The target is the exodeoxyribonuclease 7 small subunit from Bdellovibrionota.

Target sequence: METKNSTTLDFETSLKELEKIVRELESGDVNLDQSLKRFEQGIELYRKCRSTLENAEKKIKILSDSLKELEYKE

Starting minibinder sequence: MSLKERRSKLAKTYIKFALKVFINVAKPPEEARKVMVEAVESFAEGLKEVEDDKEAVENLKEELIEYVEEGKLNEAIELMKFYYEKVASQ

Modelled complex:
């Protein structure tokens, strides 16, 4: 089952923000203080993306397990 | 896009992110050393999402940290670039 809601938008938005940080770091003119700020921001974005994916994977596992439980024998 | 494809793309992006952070802070003075180690840890975390051999990734992480502690920053960068390019090509 595929969900189209705020969770999907949160992943895509957070991933795009992480990609933007990567491009900013590639500019080559980022000092240590800015690198620290970008690093902290990128870790938070990664964790948000990971949490979204883990929750979606858990939901799929629960659905799959429920479908197997509908199977029975006499 | 499947959840597996999303997980792979996120991992590749995070690996690249960690590499670029490391490159930006892989400079004297020593105050950047903590950030370098943390970036190596993030790099390894991303690799574990796409590499089956988790122990090999842990060994790589330890090797990179030794390079940082020894001040062999160019060696660390080249090794990180090699692994990023390997996973990015998949």
């Amino acid at each position: 089952m595929e969900t189209k809601n705020s969770t999907t938008l949160d992943f895509e938005t957070s991933l795009k923000e992480l990609e933007k940080i990567v491009r900013e770091l590639e500019s080559g003119d980022v000092n240590l203080d800015q690198s620290l700020k970008r690093f902290e921001q990128g870790i938070e974005l990664y964790r948000k993306c990971r949490s979204t994916l883990e929750n979606a994977e858990k939901k799929i596992k629960i659905l799959s397990d429920s479908l197997k439980e509908l199977e029975y024998k006499e | 896009m499947s959840l597996k494809e999303r997980r792979s793309k996120l991992a590749k992006t995070y690996i690249k992110f960690a590499l670029k952070v490391f490159i930006n802070v892989a400079k004297p003075p020593e105050e950047a050393r903590k950030v370098m180690v943390e970036a190596v840890e993030s790099f390894a975390e991303g690799l574990k999402e796409v590499e089956d051999d988790k122990e090999a990734v842990e060994n790589l992480k330890e090797e990179l940290i030794e390079y940082v502690e020894e001040g062999k920053l160019n060696e660390a960068i080249e090794l990180m670039k090699f692994y990023y390019e390997k996973v990015a090509s998949q």

Every structure and every effect on binding described here comes from computation, not experiment.

## Step 1: R6L+K16L+F17L

Binder Arg6 touches target Phe11 and Leu53 and pairs with Glu12, while binder Lys16 touches target Val22 and pairs with Glu26. Binder Phe17 nestles among target Leu18, Ile21, Val22, Leu25, Arg38, Phe39 and Gly42. The triple variant is predicted to bind neither better nor worse than the starting design, which remains the current lead.

Both salt bridges disappear, and Leu17 reaches only target Val22, Phe39 and Gly42. New packing, including binder Tyr14 against target Ile43, may compensate.

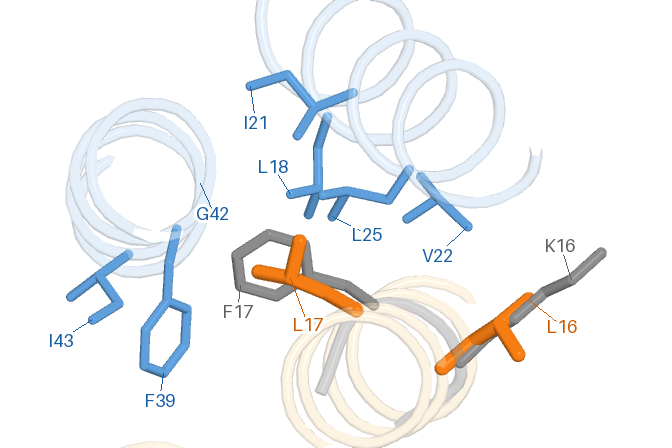
F17L and K16L near target Val22, Phe39 and Gly42, with old side chains gray, new ones orange and target residues blue. Dashes in these pictures mark polar contacts in a single prediction; only those that persist from model to model count as bonds in the text.

## Step 2: K20Q+A32G+E38G

Lys20, in the binder's first helix, lies against target Leu25 and forms a salt bridge with Glu26. In its second helix, Ala32 and Glu38 touch target Leu32 and Phe39, respectively. The predicted effect on binding is an improvement, and this variant becomes the current lead.

Gln20 keeps the packing without the salt bridge, and the glycines only graze their partners. Removing charge beside hydrophobic target residues may help, but no single change can be credited.

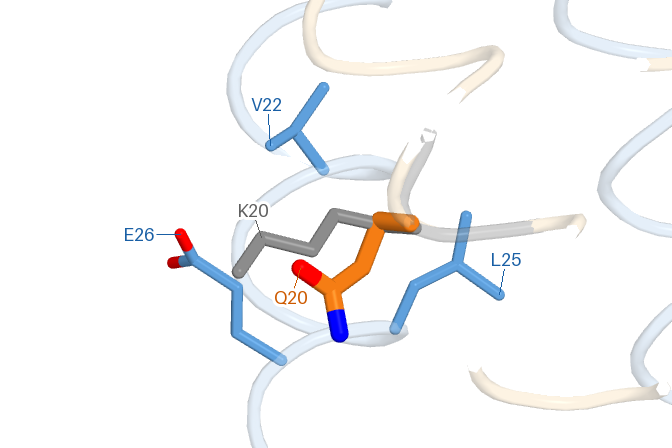
K20Q beside target Val22, Leu25 and Glu26.

## Step 3: N24I+A39I

Binder Asn24 touches target Leu25 and hydrogen-bonds to its backbone, while binder Ala39 grazes target Phe39. Both become isoleucine. What follows for modelled binding is impairment, and the changes are dropped.

Ile24 contacts target Leu25, Val30 and Ser35, and Ile39 meets target Phe39. The hydrogen bond is lost, and either branched side chain may fit awkwardly, but the contacts do not establish the cause.

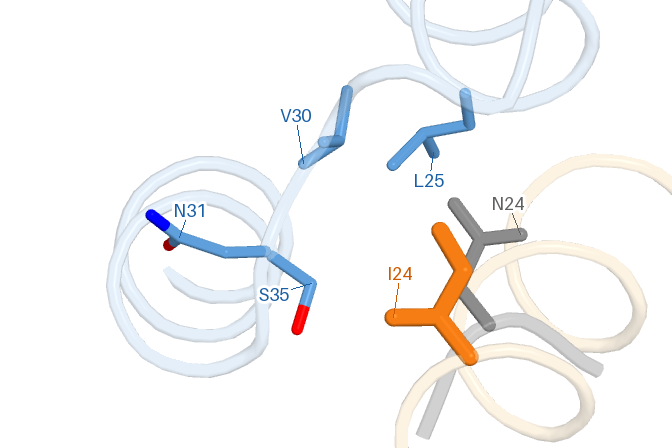
N24I among target Leu25, Val30, Asn31 and Ser35.

## Step 4: P28Y+E49Q

Pro28, in a binder loop, has no lasting target contact, and Glu49, in the second helix, forms a salt bridge with target Arg50. P28Y+E49Q is predicted to improve binding, and both changes enter the current lead.

Tyr28 rests on target Asn31 and Leu32, while Gln49 hydrogen-bonds to target Arg50. The ring plausibly extends the interface while the amide preserves a polar link, although their contributions are not separated.

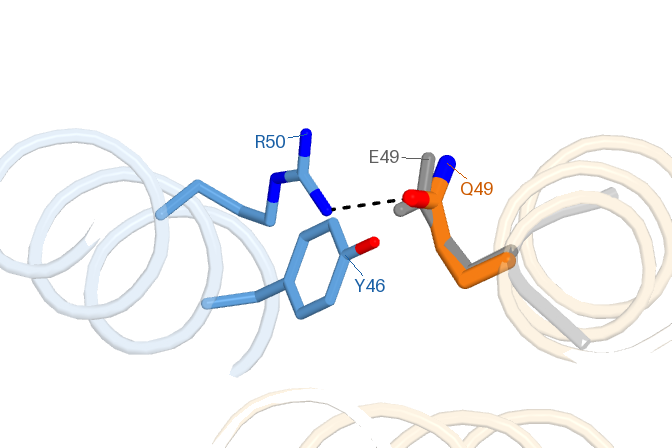
E49Q beside target Tyr46 and Arg50.

## Step 5: M1Y+R6Q

Binder Met1 makes no persistent contact, whereas Arg6 engages target Phe11, Glu12 and Leu53. If the binder takes on M1Y+R6Q, its engagement is expected to be preserved. The current lead stands.

Tyr1 also stays free. Gln6 loses the salt bridge but keeps the packing, suggesting that the charge is dispensable.

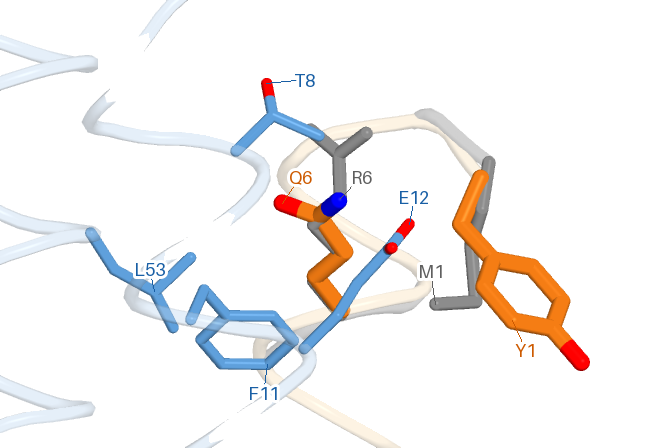
R6Q and M1Y with target Phe11, Glu12 and Leu53.

## Step 6: M1L+E31Q

The binder's free Met1 changes together with Glu31, a loop residue that brushes target Leu32. In the model, this variant binds much like the current lead and is set aside.

Leu1 finds no partner and Gln31 remains peripheral, which probably explains the indifference.

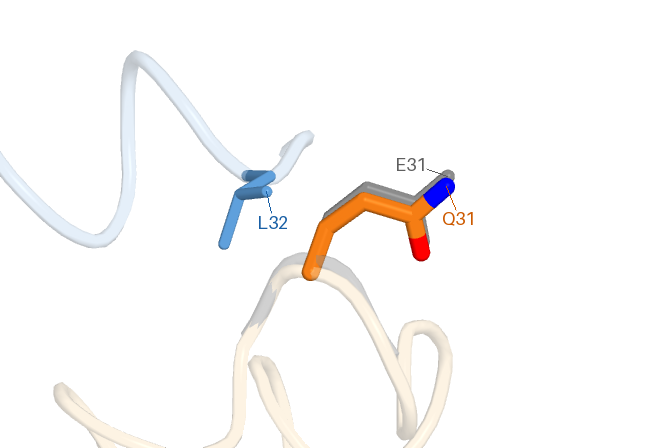
E31Q near target Leu32.

## Step 7: K16G+E31L

Binder Lys16 contacts target Val22 and Glu26, while Glu31 only skims target Leu32. The computed effect on binding is neutral, leaving the current lead in place.

Gly16 gives up both contacts, and Leu31 settles against target Leu32. Either loss and gain cancel, or neither matters much.

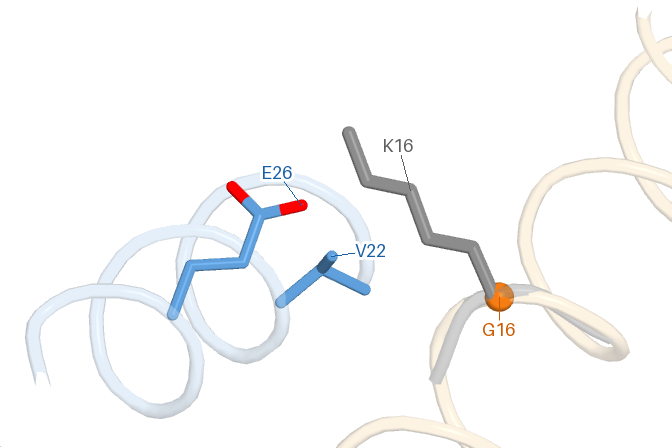
K16G opposite target Val22 and Glu26.

## Step 8: Q20M+S42A

The binder changes at Gln20, which lies against target Leu25 and Glu26, and Ser42, which grazes target Phe39 and Ile43. No net effect on binding is predicted, and neither change is kept.

Met20 holds the same partners, and Ala42 lightly touches target Phe39. An uncharged side chain of similar length apparently serves as well as glutamine.

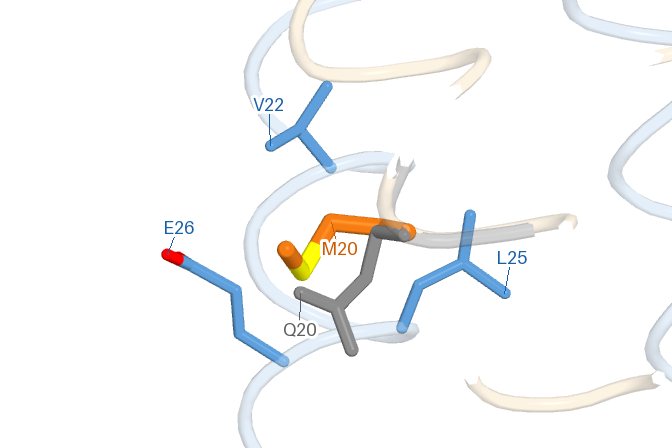
Q20M beside target Val22, Leu25 and Glu26.

## Step 9: R6M+I15A+S89A

Binder Arg6 meets target Phe11, Glu12 and Leu53, but the binder's Ile15 and Ser89 lie outside the interface. These changes make no appreciable difference to predicted binding and are not retained.

Met6 preserves the hydrophobic packing, which seems sufficient without the salt bridge. The alanines make no contact, while binder Glu45 gains a hydrogen bond to target Tyr46.

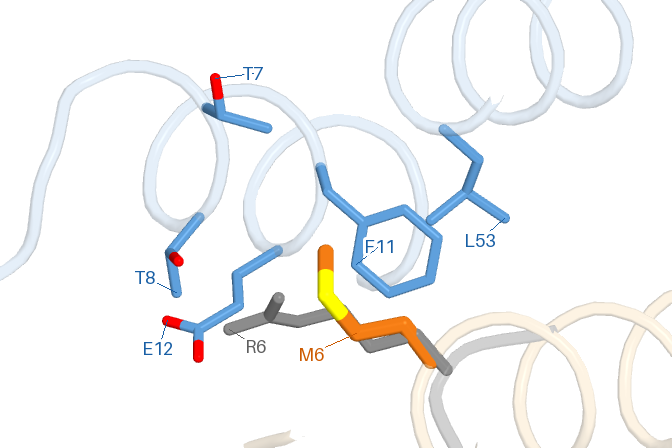
R6M near target Phe11, Glu12 and Leu53.

## Step 10: K9R+K16A+Q49M

In the binder, Lys9 touches target Leu15, Lys16 engages target Val22 and Glu26, and Gln49 hydrogen-bonds to target Arg50. With all three replaced, engagement is expected to be preserved, so the current lead stays.

Arg9 adds salt bridges to target Glu12 and Glu19, while Ala16 loses the one to target Glu26. Met49 trades the hydrogen bond for packing against target Tyr46 and Arg50. These exchanges may balance.

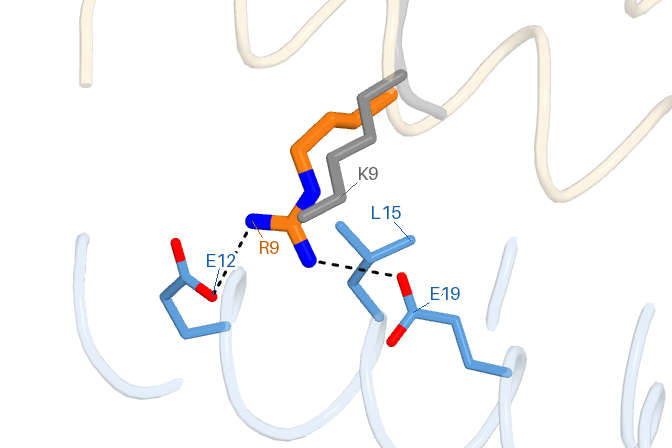
K9R with target Glu12, Leu15 and Glu19.

## Step 11: K16L+E45H

Binder Lys16 spans target Val22 and Glu26, and Glu45, in the binder's second helix, leans on target Tyr46. The variant looks like neither a better nor a worse binder in the prediction, and it is not adopted.

Leu16 keeps only target Val22, while His45 hydrogen-bonds to target Tyr46 and Arg50. Such bonds may add little where water competes for them.

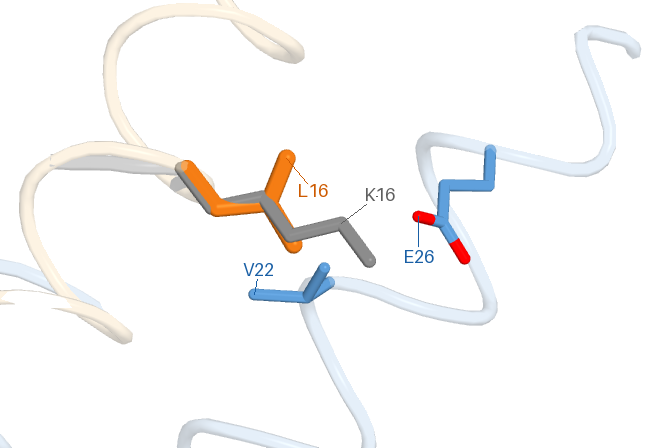
K16L opposite target Val22 and Glu26.

## Step 12: M1R+R6I

Binder Met1 is unengaged, while Arg6 touches target Phe11 and Leu53 and pairs with Glu12. The modelled effect on binding is neutral, and the current lead is unchanged.

Arg1 remains free, and Ile6 keeps only target Phe11. Binder Leu3 and Arg7 now cover target Leu53, perhaps making up the difference.

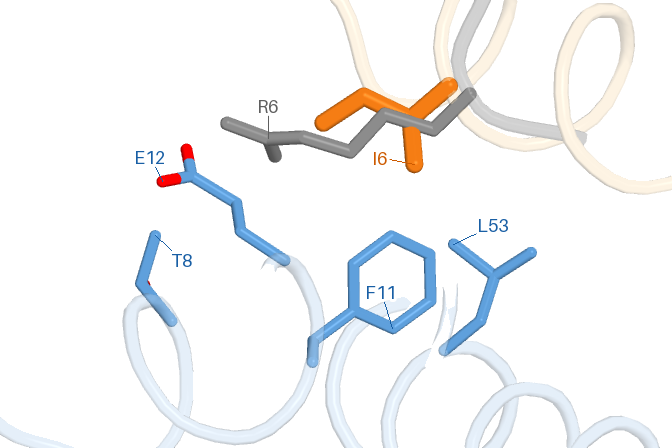
R6I near target Phe11, Glu12 and Leu53.

## Step 13: I23K+Y83W

The binder changes at Ile23 in its first helix and Tyr83 in its fourth, neither in sustained contact with the target. No net effect follows for predicted binding, and the pair is discarded.

Neither new side chain engages the target. Binder Arg7 is no longer close to the like charge of target Arg50, without evident benefit.

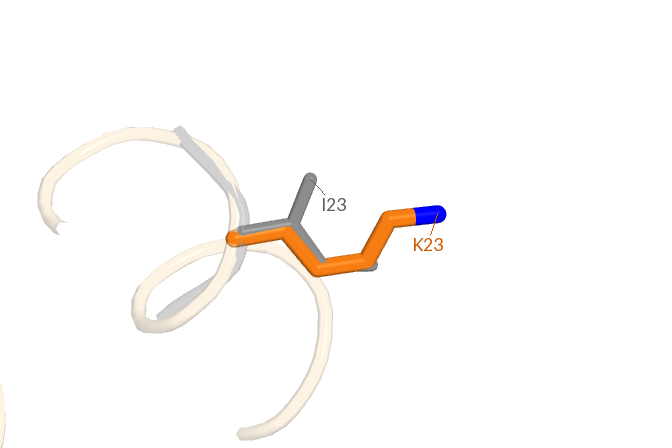
I23K, with no target residue near enough to be drawn.

## Step 14: Y14P+V25W

In the binder's first helix, Tyr14 rests on target Tyr46 and Val25 on target Leu32. Y14P+V25W is predicted to impair binding severely and is rejected.

The model cannot place this binder reliably, so its contacts are unknown. Proline, lacking a backbone amide hydrogen, may disrupt the helix, and tryptophan could also crowd the interface.

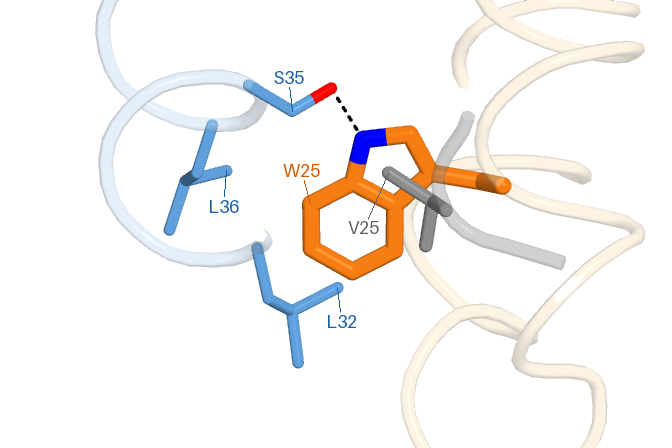
V25W with target Leu32, Ser35 and Leu36.

## Step 15: L3F+Y14P+K16M

Binder Leu3 touches target Ala56, Glu57 and Ile60, Tyr14 meets target Tyr46, and Lys16 engages target Val22 and Glu26. If the binder takes on these changes, its engagement is expected to be greatly impaired. The current lead stands.

Phe3 adds target Leu53, Pro14 still touches target Tyr46, and Met16 keeps target Val22. However, binder Thr13 loses target Glu19, and binder Glu45 loses target Tyr46. Both large declines share Y14P, making helix distortion the likeliest explanation, though the change is never tested alone.

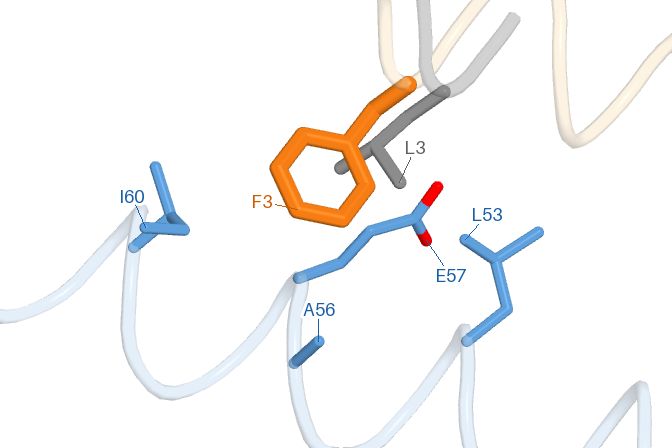
L3F among target Leu53, Ala56, Glu57 and Ile60.

## Step 16: L3F+Q20Y+V35F

In the binder, Leu3 contacts target Ala56, Glu57 and Ile60, Gln20 contacts target Leu25 and Glu26, and Val35 contacts target Phe39. The variant looks equivalent to the current lead in computed binding and is not kept.

Phe3 again adds target Leu53, Tyr20 keeps the same partners, and Phe35 shifts to target Leu36. These sites seem to accommodate rings, which argues against L3F causing the preceding decline.

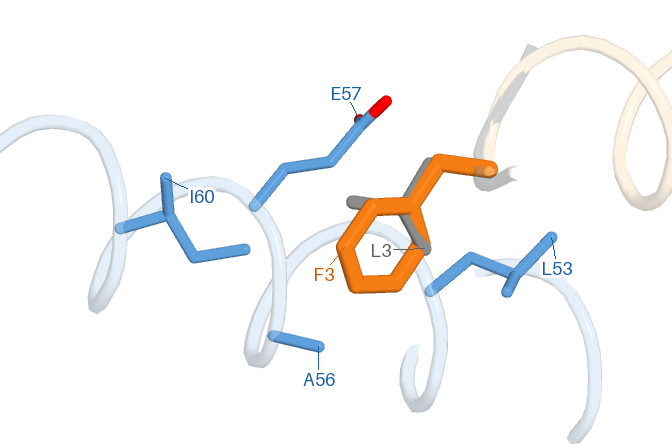
L3F beside target Leu53, Ala56, Glu57 and Ile60.

## Step 17: M1P+R6L+V35T

Binder Met1 is free, Arg6 engages target Phe11, Glu12 and Leu53, and Val35 touches target Phe39. The predicted effect on binding is neutral, so the current lead remains.

Pro1 makes no contact, Leu6 loses only the salt bridge, and Thr35, shaped much like valine, stays on target Phe39. Conserved packing probably accounts for the result.

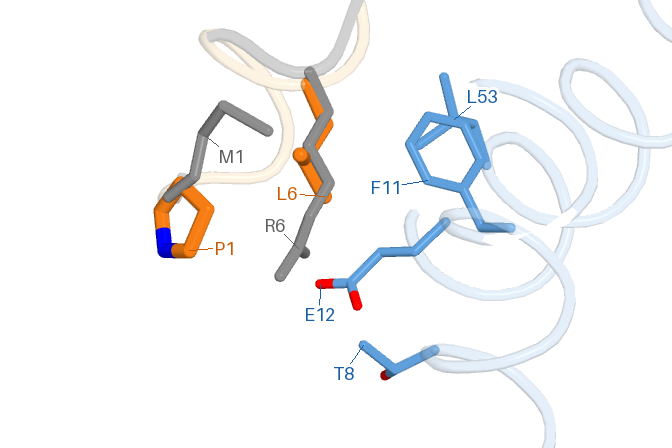
R6L and M1P with target Phe11, Glu12 and Leu53.

## Step 18: R7Q+N24M

The binder changes at Arg7, which pairs with target Glu57 but sits near the positive Arg50, and at Asn24, which hydrogen-bonds to the backbone of target Leu25. No net effect on binding is computed, and neither change is carried forward.

Gln7 touches target Leu53 and hydrogen-bonds to Glu57. Met24 replaces binder Tyr28 against target Asn31 and gives up the backbone bond, so losing that bond is unlikely by itself to explain step 3.

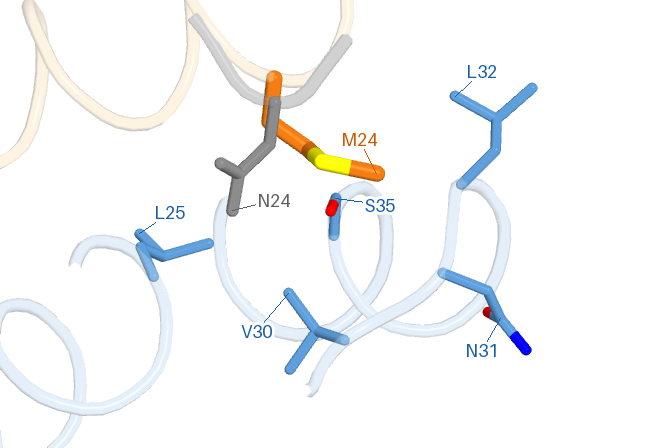
N24M near target Leu25, Asn31 and Leu32.

## The resulting design

The best design comes from step 4 and carries K20Q+P28Y+A32G+E38G+E49Q. It is predicted to bind far better than the starting design, with a confidently modelled interface.

Final sequence: MSLKERRSKLAKTYIKFALQVFINVAKYPEEGRKVMVGAVESFAEGLKQVEDDKEAVENLKEELIEYVEEGKLNEAIELMKFYYEKVASQ

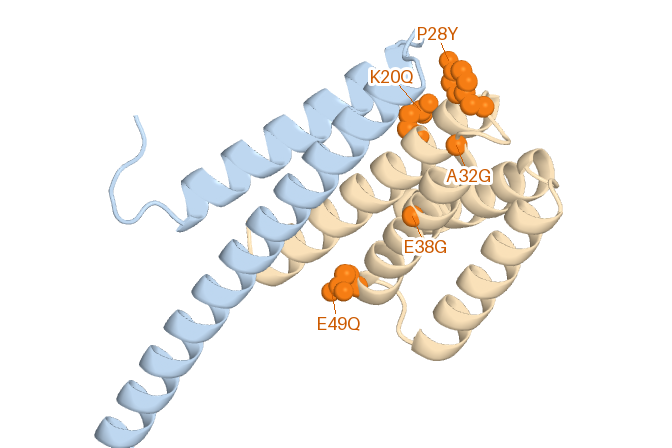
The final complex, with the target pale blue, the binder pale orange and side chains that differ from the start as orange spheres.

## What the predictions favor

The predictions favor an intact first helix laid along the target's hydrophobic surface. Binder Leu3, Leu10, Thr13, Tyr14, Phe17, Val21 and Val25 supply largely nonpolar packing against target residues including Phe11, Leu15, Leu18, Leu32, Phe39, Tyr46 and Ile60, although none is tested alone. The gains come in groups: uncharged Gln20 with glycines at binder positions 32 and 38, then aromatic Tyr28 on target Leu32 with neutral Gln49 by target Arg50.

Binder position 6 accepts varied side chains that still reach target Phe11, position 20 also accepts methionine or tyrosine, and positions 1, 16 and 31 are permissive. Individual salt bridges appear to count for little. The predictions weigh against the paired isoleucines at binder positions 24 and 39 and, most strongly, against variants with proline at 14, while tryptophan at 25 remains suspect.